Substitutions in a minibinder against a Butyricicoccus HMA domain

The surface this binder covers is mainly one helix of an HMA domain-containing protein from Butyricicoccus, where leucines and an alanine lie among charged and polar side chains, with loops and a strand at the edges. The binder has 94 residues and meets this surface through its second and third helices.

Target: MAIREARFRCTGTPDYGMLREQISMLHGVTAMAIDPQNAGVIVDWEDTQITPLRIELTLNAMGYQKL

Starting binder: MKGIKKNATKLIAKIAKENGKVSSDMELIFPVFLFNAKNIDKMSSKKDGIDLVDDVKSKLLQHVEEENFSEKERKKYRDVIKAIADFLIKLIKQ

Computed backbone of the complex, before any changes:
Amino acid sequence: MAIREARFRCTGTPDYGMLREQISMLHGVTAMAIDPQNAGVIVDWEDTQITPLRIELTLNAMGYQKL
Amino acid sequence: MKGIKKNATKLIAKIAKENGKVSSDMELIFPVFLFNAKNIDKMSSKKDGIDLVDDVKSKLLQHVEEENFSEKERKKYRDVIKAIADFLIKLIKQ
Repeated sequence: MAIREARFRCTGTPDYGMLREQISMLHGVTAMAIDPQNAGVIVDWEDTQITPLRIELTLNAMGYQKL
Repeated sequence: MKGIKKNATKLIAKIAKENGKVSSDMELIFPVFLFNAKNIDKMSSKKDGIDLVDDVKSKLLQHVEEENFSEKERKKYRDVIKAIADFLIKLIKQ
């Protein structure tokens, strides 16, 4: 199918180690990039393996808001 | 608005106790609501707070329908999501 991408920003104090650990548990995520200057995270995923909603809710639970 | 996260935490603790062990999807439901309740505490507009609760409720309900749960699990998660959302809206409107 297709690789999709979304951008997120932490509204508090980010814990990138915890985020990387939690994202590594999600099947279908193909890449993650961290932009610490902007407290930002970019997530790429294969849309046949995982839904954008699951990614958004997982990030939201970790304190990240979809941009 | 103040006290939204504090009171949401109390309700969630009660629901968790009443339901015993928290499933993996309850682990998503509770922290998503708590994160957004914290954001509502920073808002000055009641309408913005209610809109955020409605948005979170819709996304969580959609998640419950998209995941491969039994109907018994879906009913349970829907009831919990609706209960927390209704509580938060009532709290905002006070």

Nothing here is measured in a laboratory: every structure and every outcome is computed. Each variant is compared with the parent, the best design up to that point.

1. Does L60M make a better or a worse predicted binder? Neither; it stays comparable. Leu60, in the binder's third helix, rests against target Leu57, and methionine does the same. Either greasy side chain seems adequate.

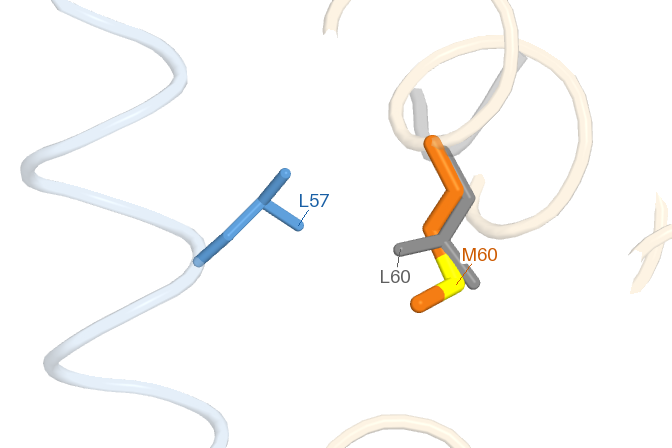
L60M beside target Leu57, with the old side chain gray, the new one orange and the target blue. Only one of the repeated predictions is pictured each time, with dashes for its possible hydrogen bonds; a bond that most other predictions lack is treated as absent in the text.

2. How would you characterise the modelled outcome of F35N? Improved binding, so this becomes the parent. Phe35, in the binder's second helix, lies against target Asn60, Gly63 and Tyr64. Asparagine trades that packing for a hydrogen bond to the target's Asn60 backbone. Where the target helix gives way to a loop, a small polar group may fit better than a ring.

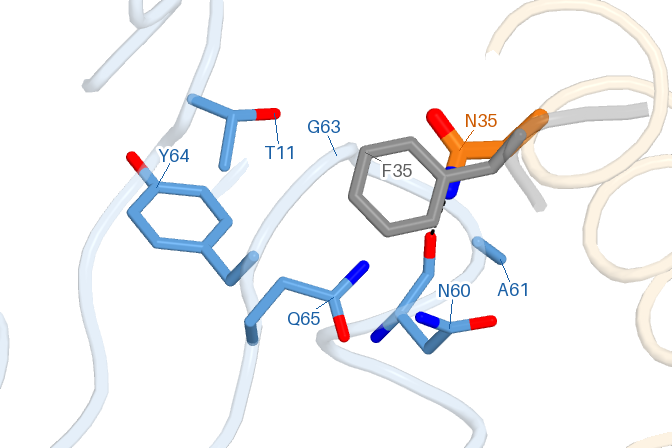
F35N with target Thr11, Asn60, Ala61, Gly63, Tyr64 and Gln65.

3. Is predicted binding stronger or weaker with N35Y? Weaker. Tyrosine hydrogen-bonds to target Thr11 and covers Asn60, Gly63 and Tyr64, but gives up the backbone bond. The wider contact apparently fails to repay that loss.

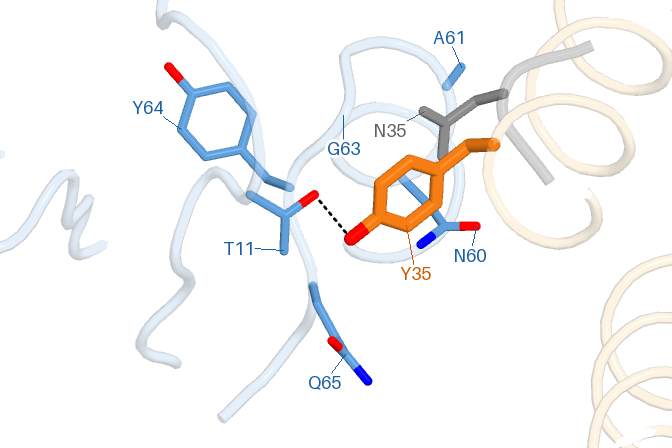
N35Y with target Thr11, Asn60, Ala61, Gly63, Tyr64 and Gln65.

4. Is K59N+Q62M predicted to bind better than the parent? No, it is far poorer. In the parent's third helix, Lys59 and Gln62 both lean on target Leu53, and Lys59 also packs and forms a salt bridge with Glu56. The variant cannot be placed reliably on the target. Losing the charge pair is a plausible cause, though the substitutions are not separated.

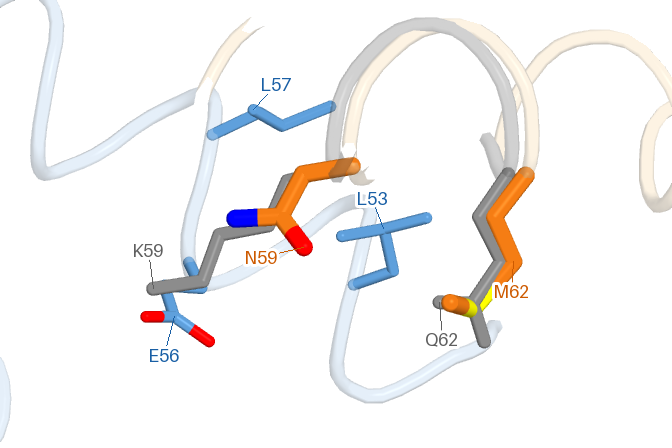
K59N+Q62M with target Leu53, Glu56 and Leu57.

5. Is L28P expected to enhance or reduce affinity? It is expected to reduce it sharply. Binder Leu28 sits against target Arg54 and Leu57, whereas proline only grazes Leu57 and Ala61. Binder Val32 and Asn35 gain contacts, while His63 loses target Leu53. Proline probably both removes hydrophobic cover and strains the second helix.

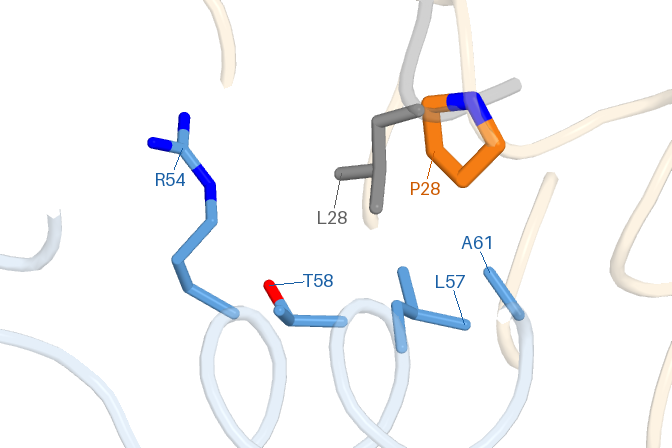
L28P with target Arg54, Leu57, Thr58 and Ala61.

6. Does D25E+K93N favour or disfavour modelled binding? It favours it, and both substitutions are carried forward. Neither binder position, 25 in the second helix or 93 in the fourth, holds a steady target contact before or after in this comparison. The contacts leave the gain unexplained.

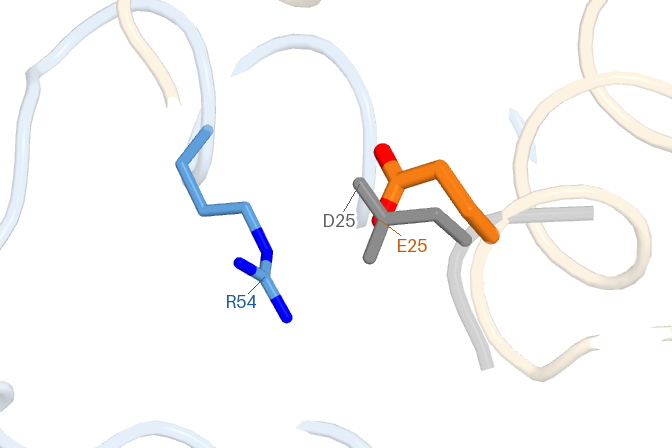
D25E with target Arg54.

7. Does P31A give a better or a worse predicted binder? A better one, which becomes the parent. Binder Pro31 packs against target Ala61, which alanine scarcely reaches. Since contact shrinks, the benefit may come from a more regular second helix: alanine supplies the backbone hydrogen bond that proline cannot.

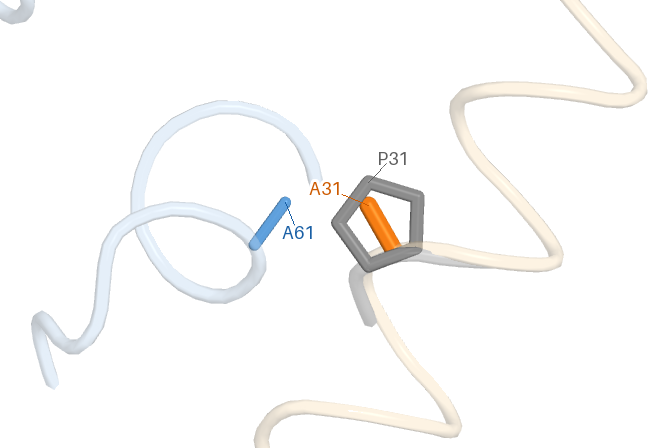
P31A with target Ala61.

8. What is the computed binding outcome of L28M+K59R? Greatly impaired binding. Binder Met28 still meets target Leu57, and Arg59 keeps Leu53 but loses both packing and salt bridge with Glu56. Binder Asn35 moves its backbone bond from target Asn60 to Ala61. Binder Glu67 loses its salt bridge to target Arg54, although His63 gains a hydrogen bond there. Positive charge alone may be insufficient at 59, but methionine could share the blame.

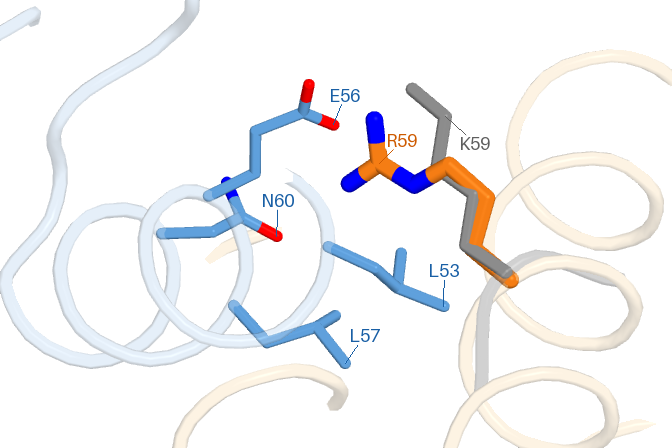
K59R with target Leu53, Glu56, Leu57 and Asn60.

9. Which word fits predicted binding for N36Q+E66F, stronger or weaker? Weaker, by a wide margin. Binder Asn36 hydrogen-bonds to target Asn60; the longer glutamine bonds to Gln65 instead. Binder Glu66, late in the third helix, only skims target Thr51 and Leu53, while phenylalanine packs on Thr51. Binder Asn35 again shifts to the Ala61 backbone. Losing both bonds to target Asn60 may matter, though neither substitution is isolated.

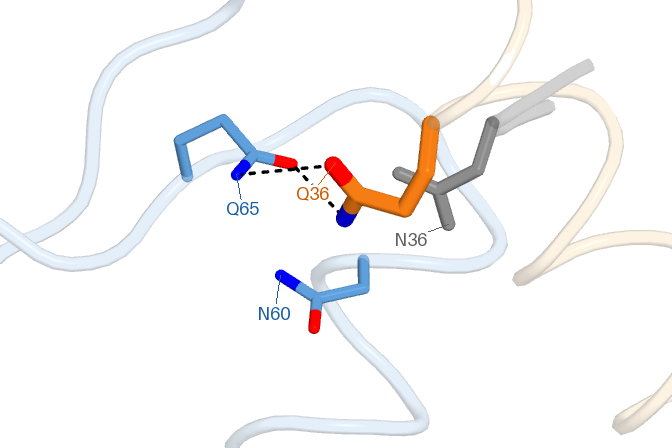
N36Q with target Asn60 and Gln65.

10. Is L60V expected to outperform the parent? No, they are on par. Valine preserves the contact that binder Leu60 makes with target Leu57. As with methionine, hydrophobic character seems to count more than exact shape.

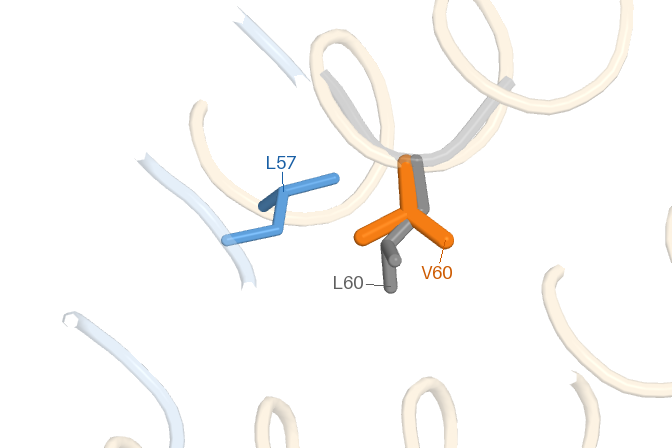
L60V with target Leu57.

11. Should N35H+E66K raise or lower predicted affinity? It is expected to lower it. Binder His35 lies against target Asn60, Ala61 and Gly63 without asparagine's backbone bond. Lys66 settles against target Leu53, and binder Gln62 loses its contact there. The result fits the poorer showing of rings at 35, but either substitution could be responsible.

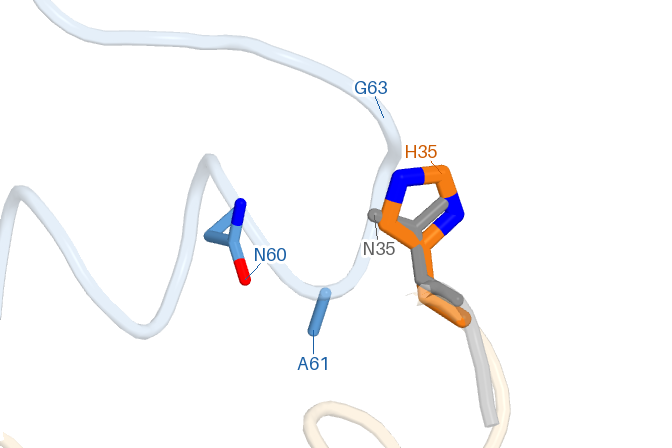
N35H with target Asn60, Ala61 and Gly63.

12. Does the modelling favour or disfavour binding with N35Y+D51K? It disfavours it. Binder Tyr35 again exchanges the backbone bond for a hydrogen bond to target Thr11, with packing on Asn60 and Gly63. Binder position 51, in the third helix, has no lasting target contact as either residue. Tyrosine is the likelier cause, since it also does worse alone.

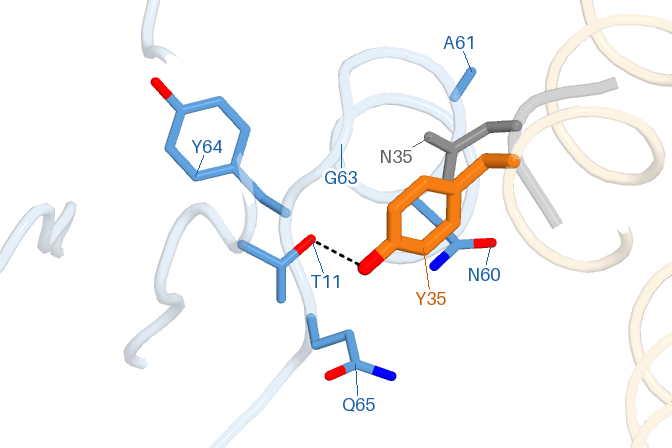
N35Y with target Thr11, Asn60, Ala61, Gly63, Tyr64 and Gln65.

13. Does N39L make the predicted binder better or worse? Neither; it remains comparable. At this second-helix position, asparagine and leucine both just brush target Thr11 and Gln65, probably too lightly for polarity to matter.

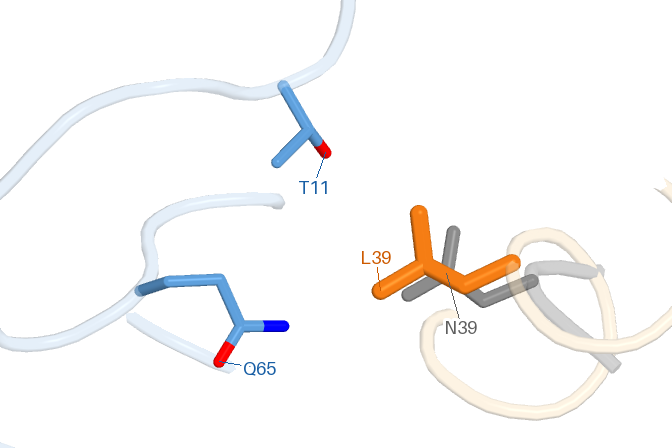
N39L with target Thr11 and Gln65.

14. How does N35S+Q62D affect computed binding? It is essentially unchanged, so the parent stays. Binder Ser35 keeps the bond to the target's Asn60 backbone, adds one to the Gly63 backbone and touches Ala61. Binder Asn39 gains a hydrogen bond to target Thr11, while Asp62 largely gives up glutamine's contact with Leu53. Serine appears able to do asparagine's job, though opposing effects could be cancelling.

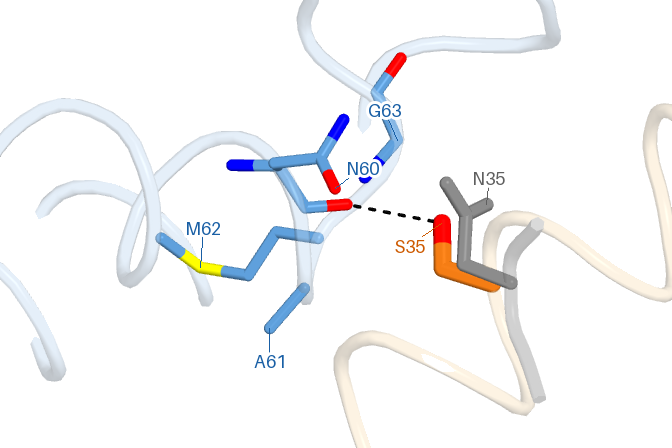
N35S with target Asn60, Ala61, Met62 and Gly63.

15. Is modelled binding stronger or weaker with E66H? Weaker. Histidine packs against target Thr51, which binder Glu66 hardly touches, and binder Gln62 loses Leu53. Every replacement at 66 adds packing and removes a negative charge, and each appears in a poorer variant. The acid may suit the neighbourhood of target Arg54, although no direct bond shows this.

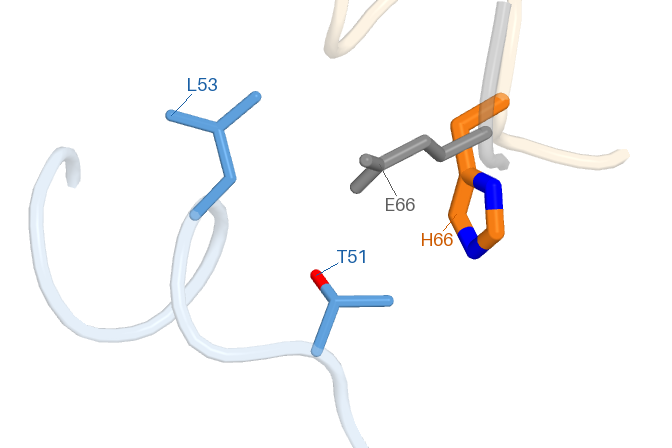
E66H with target Thr51 and Leu53.

16. Is L60A+H63N a better predicted binder than the parent? No, it is poorer. Binder Ala60 barely reaches target Leu57. Binder His63 lies against target Arg54 and Leu57, whereas asparagine meets Leu53 and Leu57. Binder Leu28 and Asn35 pick up contacts with target Arg54 and Ala61, respectively. Shrinking two side chains around Leu57 plausibly loosens the packing, but their shares are unknown.

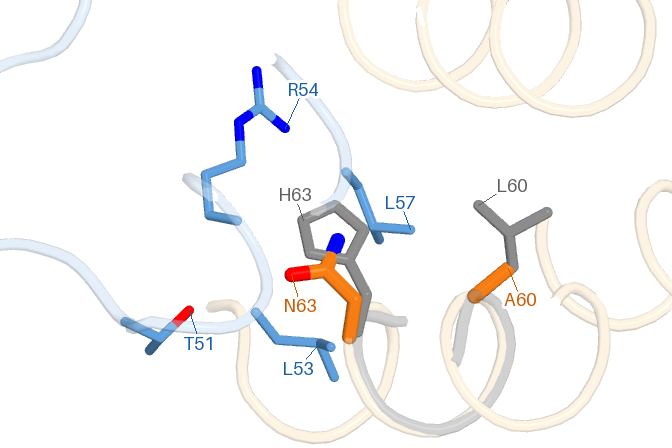
L60A+H63N with target Thr51, Leu53, Arg54 and Leu57.

The best design overall is the parent from variant 7, carrying D25E+P31A+F35N+K93N. It is predicted to bind far better than the starting binder, with a confidently modelled interface.

Final binder: MKGIKKNATKLIAKIAKENGKVSSEMELIFAVFLNNAKNIDKMSSKKDGIDLVDDVKSKLLQHVEEENFSEKERKKYRDVIKAIADFLIKLINQ

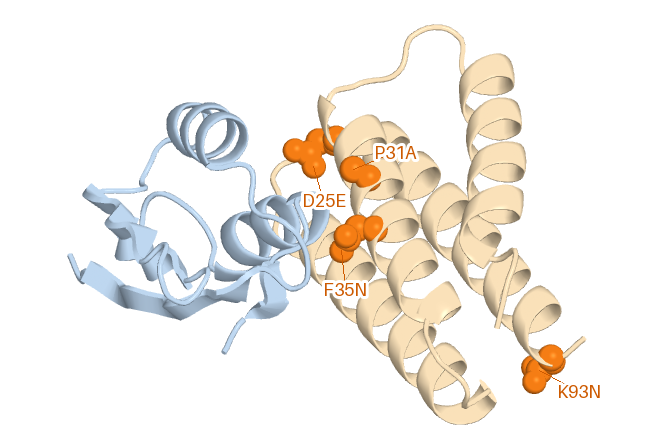
The final complex, with the target pale blue, the binder pale orange and side chains that differ from the start as orange spheres.

The predictions favour a binder that surrounds target Leu57 with Leu28, Val32, His63 and a hydrophobic residue at 60, where leucine, methionine and valine all serve. Around that centre, binder Lys59 pairs with target Glu56 and joins Gln62 against Leu53. In the final model, binder Glu25 and Glu67 both form salt bridges with target Arg54. Target Asn60 is best met by small polar side chains: Asn36, and asparagine or perhaps serine at 35 to bond to its backbone.

The predictions argue against rings at binder position 35, proline at 28 or 31, and histidine in place of Glu66. Less certainly, because the substitutions come in pairs, they argue against replacing Lys59, lengthening Asn36, or shrinking positions 60 and 63 together.